The target is the bacterial sulfur reduction protein DsrE: MNPQVLFIIEGDPRASAKPAEAVRIAAGVGTWKKTDISVYLRDAGVLALSEYADEFVDEDNYTRYFPIVGGFGRPIYVQKDAALLKEVGDSPLKFEEIDDAQLAVLCAQSKYVLRF

The starting binder is a nanobody, numbered sequentially along its chain: EVQLLESGGGEVQPGGSLRLSCAASGFTIGDYLLSWYRQAPGKQREWVSVIGFGDITSYAESVKGRFTISRDNAKNTLYLQMSSLRAEDTAVYYCAKEDFDEDPGAEYWGQGTLVTVKP

The predicted pose of the binder on its target:
């Protein structure tokens, strides 16, 4: 049985390498023995959905690996009504806004929850 | 032990095509992110493409639409189909097994195969 891992990304990709690291790790873990993973973005982390911003720390991780994560057959989840979501524009990644109750269900279903 | 052996390089005219192969041993290629990188003379190694779970792929902008990464899990072999080749594609091409447990980037790669696109 493949474990379910939830990646919670809340760090600002313009100021921190942690969101980029999370994207790389999610792509790798989701590929390794087809481990079932989910990604959830909140706060400034929602900016990771932007189609490239040259100011992102370790921007290559988004270019290389986020398309892999986006193709795992689950939407990328995003904090409902996140203030910075309006700044994302047209994202090439499919995403679904979820509220705190839905996030709580994801957390309860996940064997591991990792925060970035 | 992990081993990767690239082959299929050669000389080609602009607009031509080549298919590169990477025979892998010591691990199951379907379980890992696999990539192609290239290094032109005097340049830093640059990423070309990656393939992951479900054969989901990503490409560098400079090769998108011209190169196709694929794999054959039964043969434990990674491929790069290159078409519409240009002089700037001249480089040594490396396949790589990416390891998510360590520093970013490829953990293992082979000796490379030279692709030369003639003027």

All structures and outcomes here are computed rather than measured, with each effect judged by comparing the predicted interfaces of two designs.

## Step 1: S58Y

The change S58Y, in the binder's CDR2, is predicted to weaken binding greatly. Ser58 hydrogen-bonds to the backbone of the target's Thr63 and Arg64 and rests against Pro67. With tyrosine there, the binder cannot be placed reliably on the target. Both side chains carry a hydroxyl, but tyrosine holds it much farther out, so the site probably needs a short hydrogen-bonding group. The starting design remains the baseline.

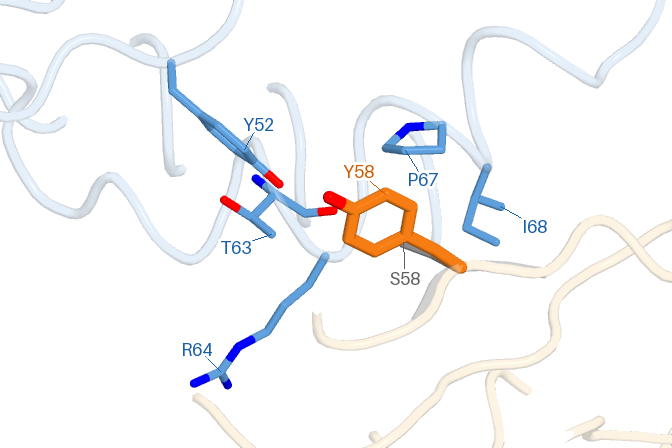
S58Y overlaid on the baseline pose near target Thr63, Arg64 and Pro67, with the old side chain gray, the new one orange and target residues blue. These views use one predicted model apiece and draw its polar contacts as dashes; the discussion ignores those that don't recur across predictions.

## Step 2: Y32T and S58R

Together, Y32T and S58R rank far worse than the baseline. The binder's Tyr32, in CDR1, lies against the target's Trp32, and threonine offers less surface for that contact. Arginine again puts a long side chain in place of Ser58. The variant has no dependable pose and either change could be responsible, so both are dropped.

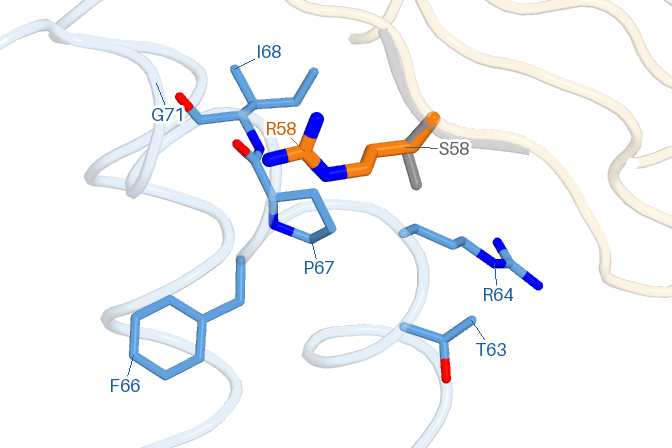
S58R overlaid on the baseline pose, beside target Thr63, Arg64, Pro67 and Ile68.

## Step 3: G30A and G52M

With G30A in CDR1 and G52M in CDR2, predicted binding is sharply reduced. Both glycines graze the target's Thr31, and Gly52 also skims its Ile68. The variant's placement is uncertain, leaving no new contacts to read. A lightly touching glycine need not have room for a side chain, and methionine may crowd this spot. Neither change is kept.

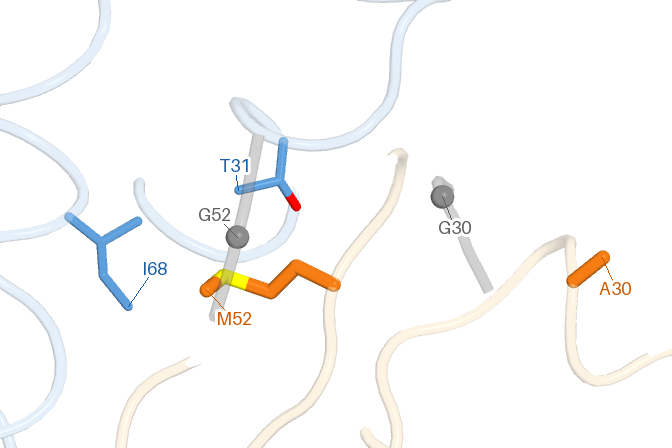
G52M and G30A, with target Thr31 and Ile68.

## Step 4: I56F and S58A

The CDR2 pair I56F and S58A ranks far worse and is discarded. In the baseline, Ile56 fits against a nonpolar target patch of Ile68, Gly71 and Phe72, while the variant yields no trustworthy complex. Phenylalanine keeps the hydrophobic character but alters the shape, and alanine removes the hydroxyl that Ser58 offers the target backbone. Either could matter.

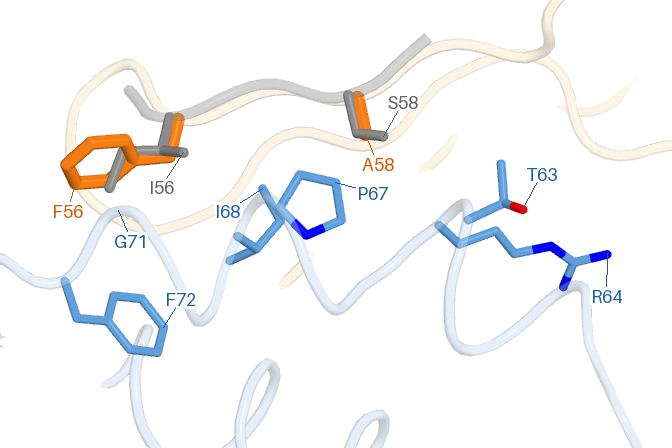
I56F and S58A, with target Thr63, Arg64, Ile68, Gly71 and Phe72.

## Step 5: D31H, F100W and P104E

Predicted binding is essentially unchanged by D31H, F100W and P104E. In CDR1, Asp31 shares a backbone-to-backbone hydrogen bond with target Trp32, whereas His31 leans on target Lys33. In CDR3, Trp100 keeps the contacts that Phe100 makes with target Gly28 and Val29, but trades Trp32 for Ile25. Binder position 104 only brushes target Arg24 with either side chain. Contacts shift without a net gain, and the baseline stands.

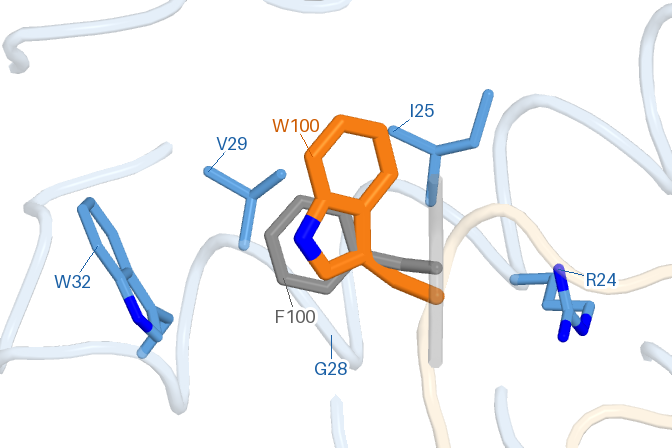
F100W, with target Ile25, Gly28, Val29 and Trp32.

## Step 6: D31Q

On its own, D31Q ranks about level with the baseline. The backbone hydrogen bond to target Trp32 gives way to faint contact with Thr31 and Trp32. This suggests that neither that bond nor the negative charge of the binder's Asp31 is essential. The change is not carried forward.

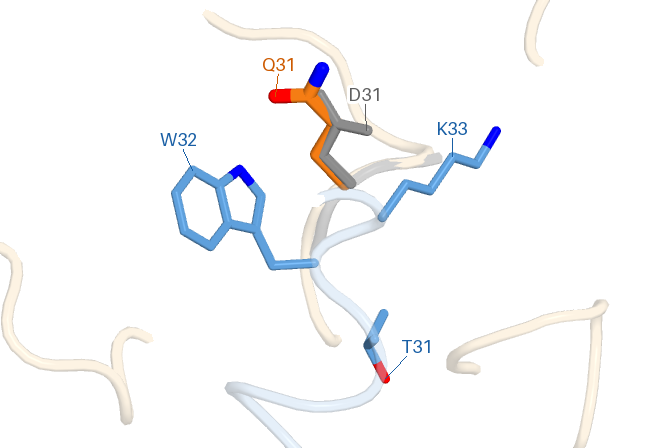
D31Q, with target Thr31, Trp32 and Lys33.

## Step 7: V50W, I56P and E102Y

Combining V50W, I56P and E102Y is predicted to weaken binding severely. The binder's Val50 and Ile56 both touch target Ile68, while Glu102 in CDR3 has no stable partner. No reliable pose emerges for the variant. Tryptophan may overfill the valine's space, and proline may distort the CDR2 backbone, but the effects cannot be separated. All three changes are dropped.

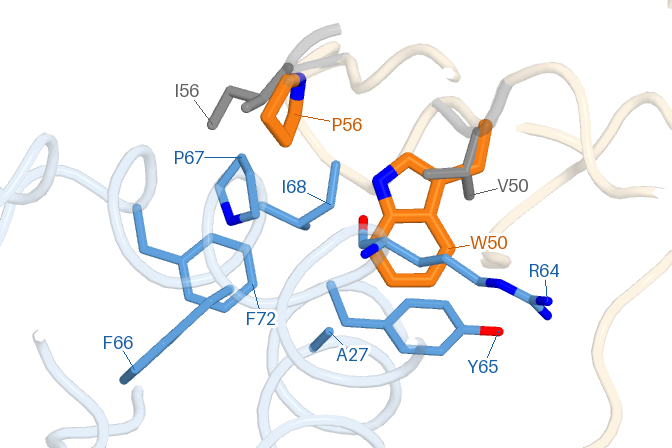
V50W and I56P overlaid on the baseline pose, near target Arg64, Tyr65, Ile68 and Phe72.

## Step 8: L33Q and F53Q

A design with L33Q and F53Q ranks far worse and is set aside. Leu33, in CDR1, sits against the target's Ala27, Gly28, Thr31 and Tyr65. Phe53, in CDR2, covers target Thr31, Lys34 and Phe72, and its backbone hydrogen-bonds to Thr31. With the glutamines, the binder finds no convincing position. A likely reason is that polar amides are costly to bury against this largely nonpolar surface.

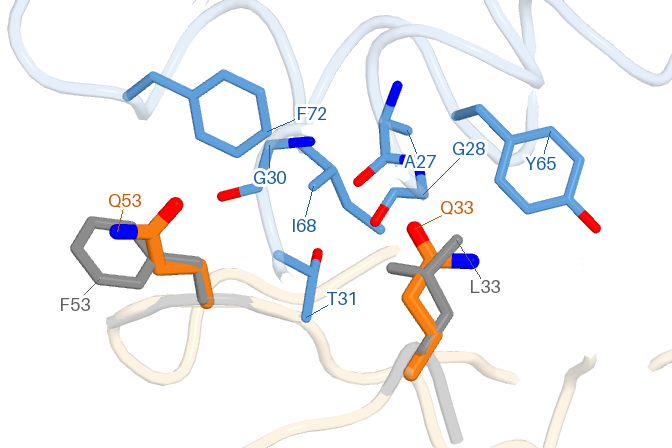
L33Q and F53Q, with target Ala27, Gly28, Thr31, Tyr65 and Phe72.

## Step 9: G52S

G52S alone reduces predicted binding. Serine presses on target Thr31, which glycine only grazes, and the binder's Tyr32 gains a hydrogen bond to target Trp32. However, the backbone of binder Phe53 loses its hydrogen bond to target Thr31. Even a small side chain seems to disturb how CDR2 sits, which would also fit the methionine result in step 3. Gly52 stays.

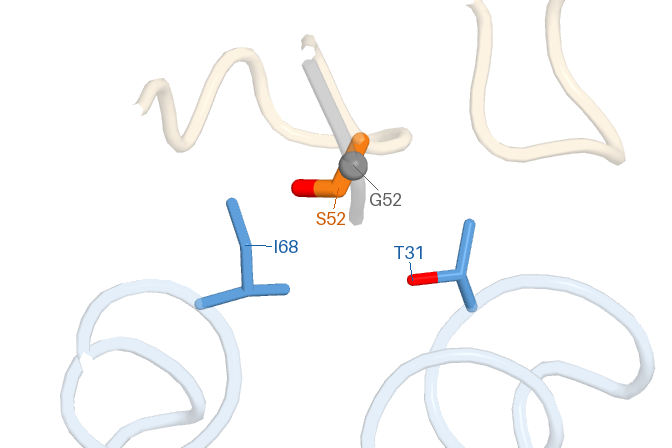
G52S, with target Thr31 and Ile68.

## Step 10: G30E

G30E is predicted to strengthen binding. Where glycine hardly reaches target Thr31, glutamate forms a salt bridge with target Lys34, and the binder's neighbouring Asp31 gains contact with target Lys33. The new charge pairing plausibly explains the gain. Since position 30 accepts a side chain, G52M also becomes the likelier cause of the loss in step 3. The G30E design is the new baseline.

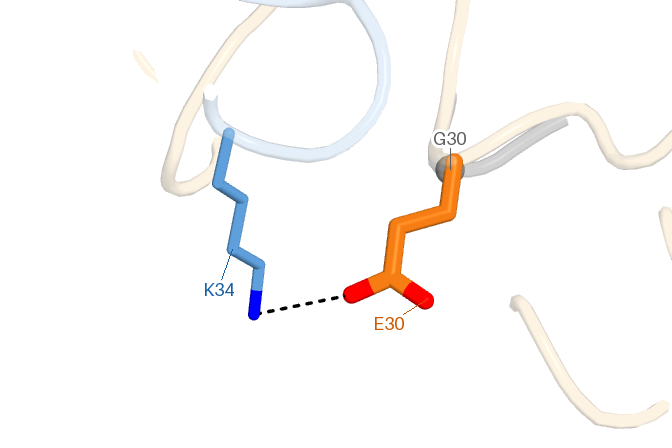
G30E, with target Lys34.

## Step 11: D31L and L33Y

Adding D31L and L33Y greatly reduces predicted binding. In the baseline, binder Asp31 hydrogen-bonds to the backbone of target Trp32 and Lys33, and binder Leu33 nestles among target Ala27, Gly28, Thr31 and Tyr65. The variant's pose is too uncertain to interpret. Position 31 has tolerated other residues, so suspicion falls on Tyr33, whose rigid ring and hydroxyl may not suit the leucine's space. Neither change is kept.

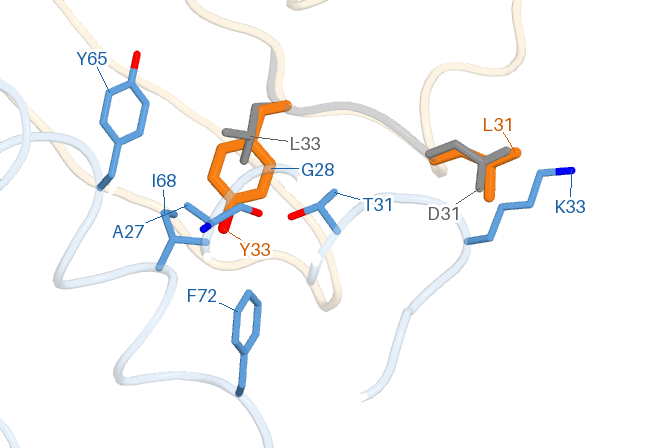
L33Y and D31L overlaid on the baseline pose, near target Ala27, Gly28, Thr31, Lys33 and Tyr65.

## Step 12: F53W, D101L and E102K

The combination of F53W, D101L and E102K ranks better. Trp53 keeps the backbone hydrogen bond to target Thr31 and covers Thr31, Lys34 and Phe72 as before, now with a larger ring. In CDR3, Asp101 and Glu102 make no lasting contact, whereas Leu101 brushes target Arg24 and the backbone of Lys102 hydrogen-bonds to it. Broader aromatic contact or a better-seated loop could be at work, and no single change can take the credit. All three enter the baseline.

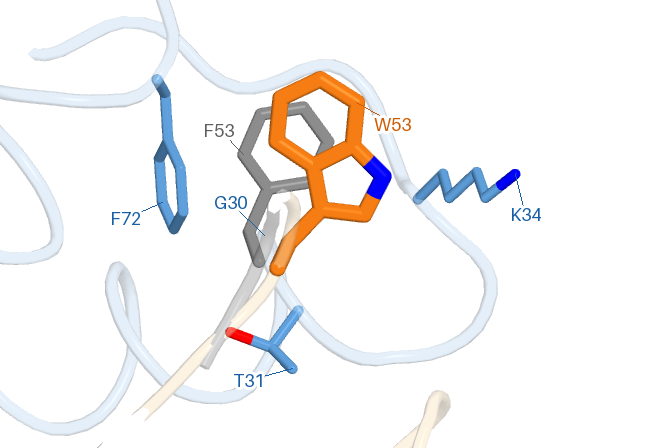
F53W, with target Thr31, Lys34 and Phe72.

## Step 13: T57A and F100R

Predicted binding is improved by T57A with F100R, and both are carried forward. Thr57, in CDR2, lightly touches target Pro67 and Ile68, while alanine has no steady partner. Phe100 lies on target Ile25, Gly28 and Val29 and bonds through its backbone to Arg24. Arg100 instead lies against target Trp32, a pairing that can be favorable because aromatic rings attract cations.

Elsewhere, the binder's Asp31, Leu33 and Val50 gain contact with target Trp32, Ile68 and Tyr65, respectively. Binder Glu30 loses its salt bridge, Leu33 leaves target Thr31, and framework Tyr37 loses a hydrogen bond to target Arg64. With so much rearranged, the benefit cannot be traced to one contact or change.

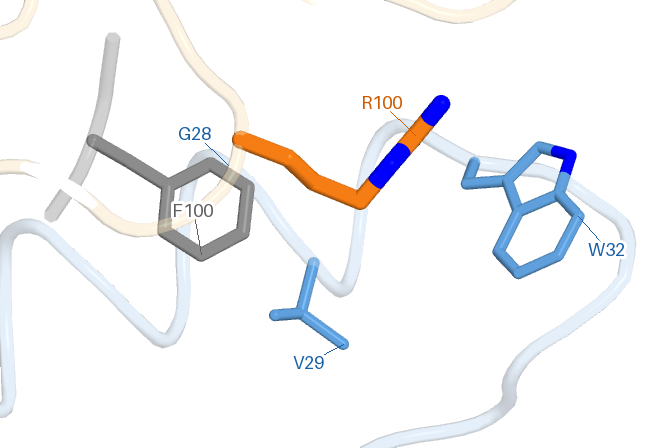
F100R, with the previous binder overlaid on the new pose, near target Gly28, Val29 and Trp32.

## Step 14: R100Y and A106P

The CDR3 changes R100Y and A106P are predicted to weaken binding. Tyr100 leaves target Trp32 for Gly28 and Val29 and makes a backbone hydrogen bond to Arg24, much as phenylalanine did. Position 106 has no steady contact before or after. The binder's Leu33 and Trp53 regain target Thr31 and Lys34, respectively, but its Glu98 loses a salt bridge with target Arg24 and both its hydrogen bond and its packing with Tyr65. Those losses may outweigh the gains, and the baseline stands.

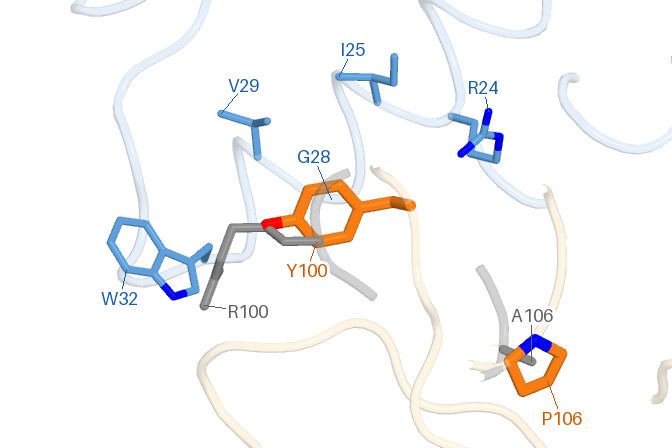
R100Y and A106P, with the previous binder overlaid on the new pose, near target Arg24, Gly28, Val29 and Trp32.

## Step 15: A106P

By itself, A106P leaves predicted binding about the same and is not adopted. Neither alanine nor proline engages the target consistently here. This neutral result points to R100Y as the probable cause of the loss in step 14.

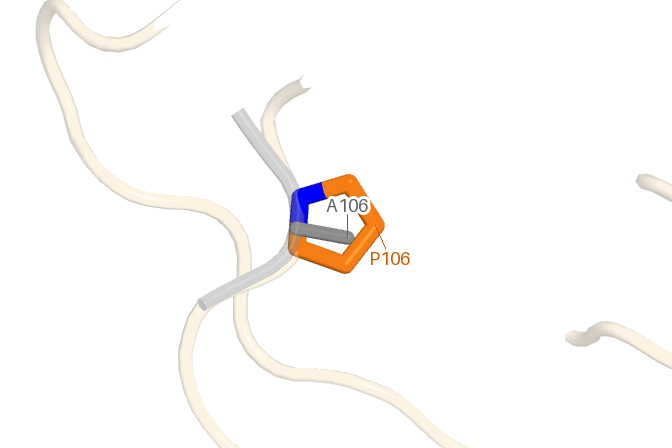
A106P, with no target residue near enough to be drawn.

## Step 16: W53T and D99Y

With W53T and D99Y, the design ranks worse. Thr53 still touches target Thr31 and Phe72, but lacks the tryptophan's contact with Gly71 and its backbone hydrogen bond to Thr31. The binder's Leu33 also loses target Gly28 and Ile68, and its Ser58 shifts its packing from target Arg64 to Pro67. In CDR3, position 99 keeps its backbone bond to target Arg24, so losing the ring at 53 is the more likely cause. Both changes are dropped.

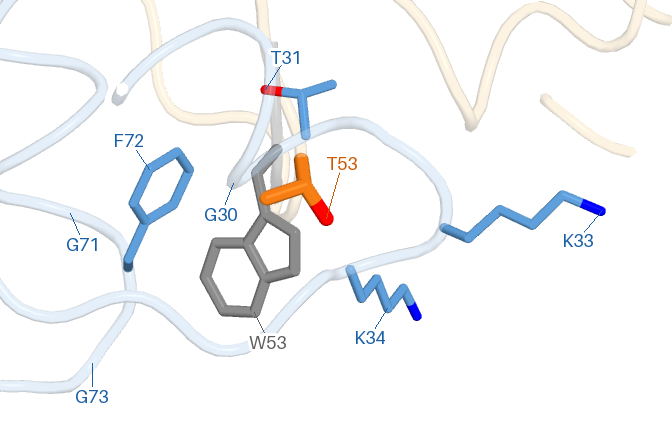
W53T, with target Thr31, Lys34, Gly71 and Phe72.

## The resulting design and what the predictions favor

The best design is the baseline from step 13, which carries G30E, F53W, T57A, F100R, D101L and E102K. It ranks far better than the start, and its interface is predicted with confidence.

Its sequence is: EVQLLESGGGEVQPGGSLRLSCAASGFTIEDYLLSWYRQAPGKQREWVSVIGWGDIASYAESVKGRFTISRDNAKNTLYLQMSSLRAEDTAVYYCAKEDRLKDPGAEYWGQGTLVTVKP

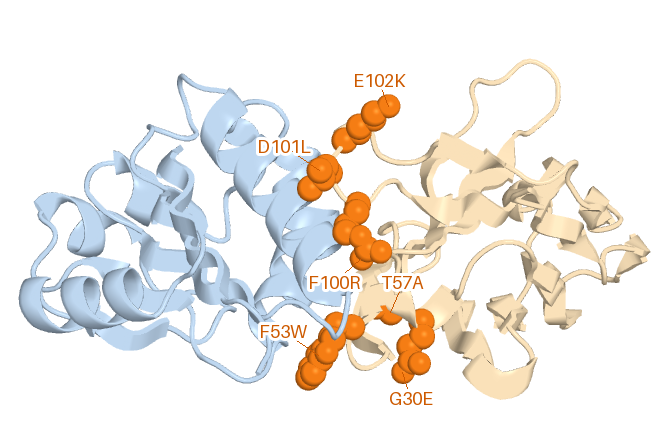
The whole final complex, with the target pale blue, the binder pale orange and the side chains that differ from the start as orange spheres.

The predictions favor a binder that covers the target's helical surface around Ala27, Gly28, Thr31, Tyr65 and Ile68, along with nearby Phe72, using well-fitted hydrophobic side chains. Here these are aliphatic Leu33, Val50 and Ile56, plus a large aromatic ring at 53. Beside them, the predictions favor glycine at binder position 52 and a small serine at 58 that bonds to the target backbone.

In CDR3, the favored arrangement has acidic Glu98 pairing with target Arg24 and Tyr65, the backbone at 99 and 102 bonding to Arg24, and Arg100 lying against target Trp32. Glutamate at binder position 30 helps when introduced, although its salt bridge does not persist, and positions 31, 104 and 106 appear more tolerant.

The predictions argue against adding a side chain at binder position 52 or bulk at 58. Less firmly, because these changes come in combinations, they also argue against large rings at 33, 50 or 56, proline at 56, small or amide polar replacements at 53, glutamine at 33, and tyrosine in place of Arg100.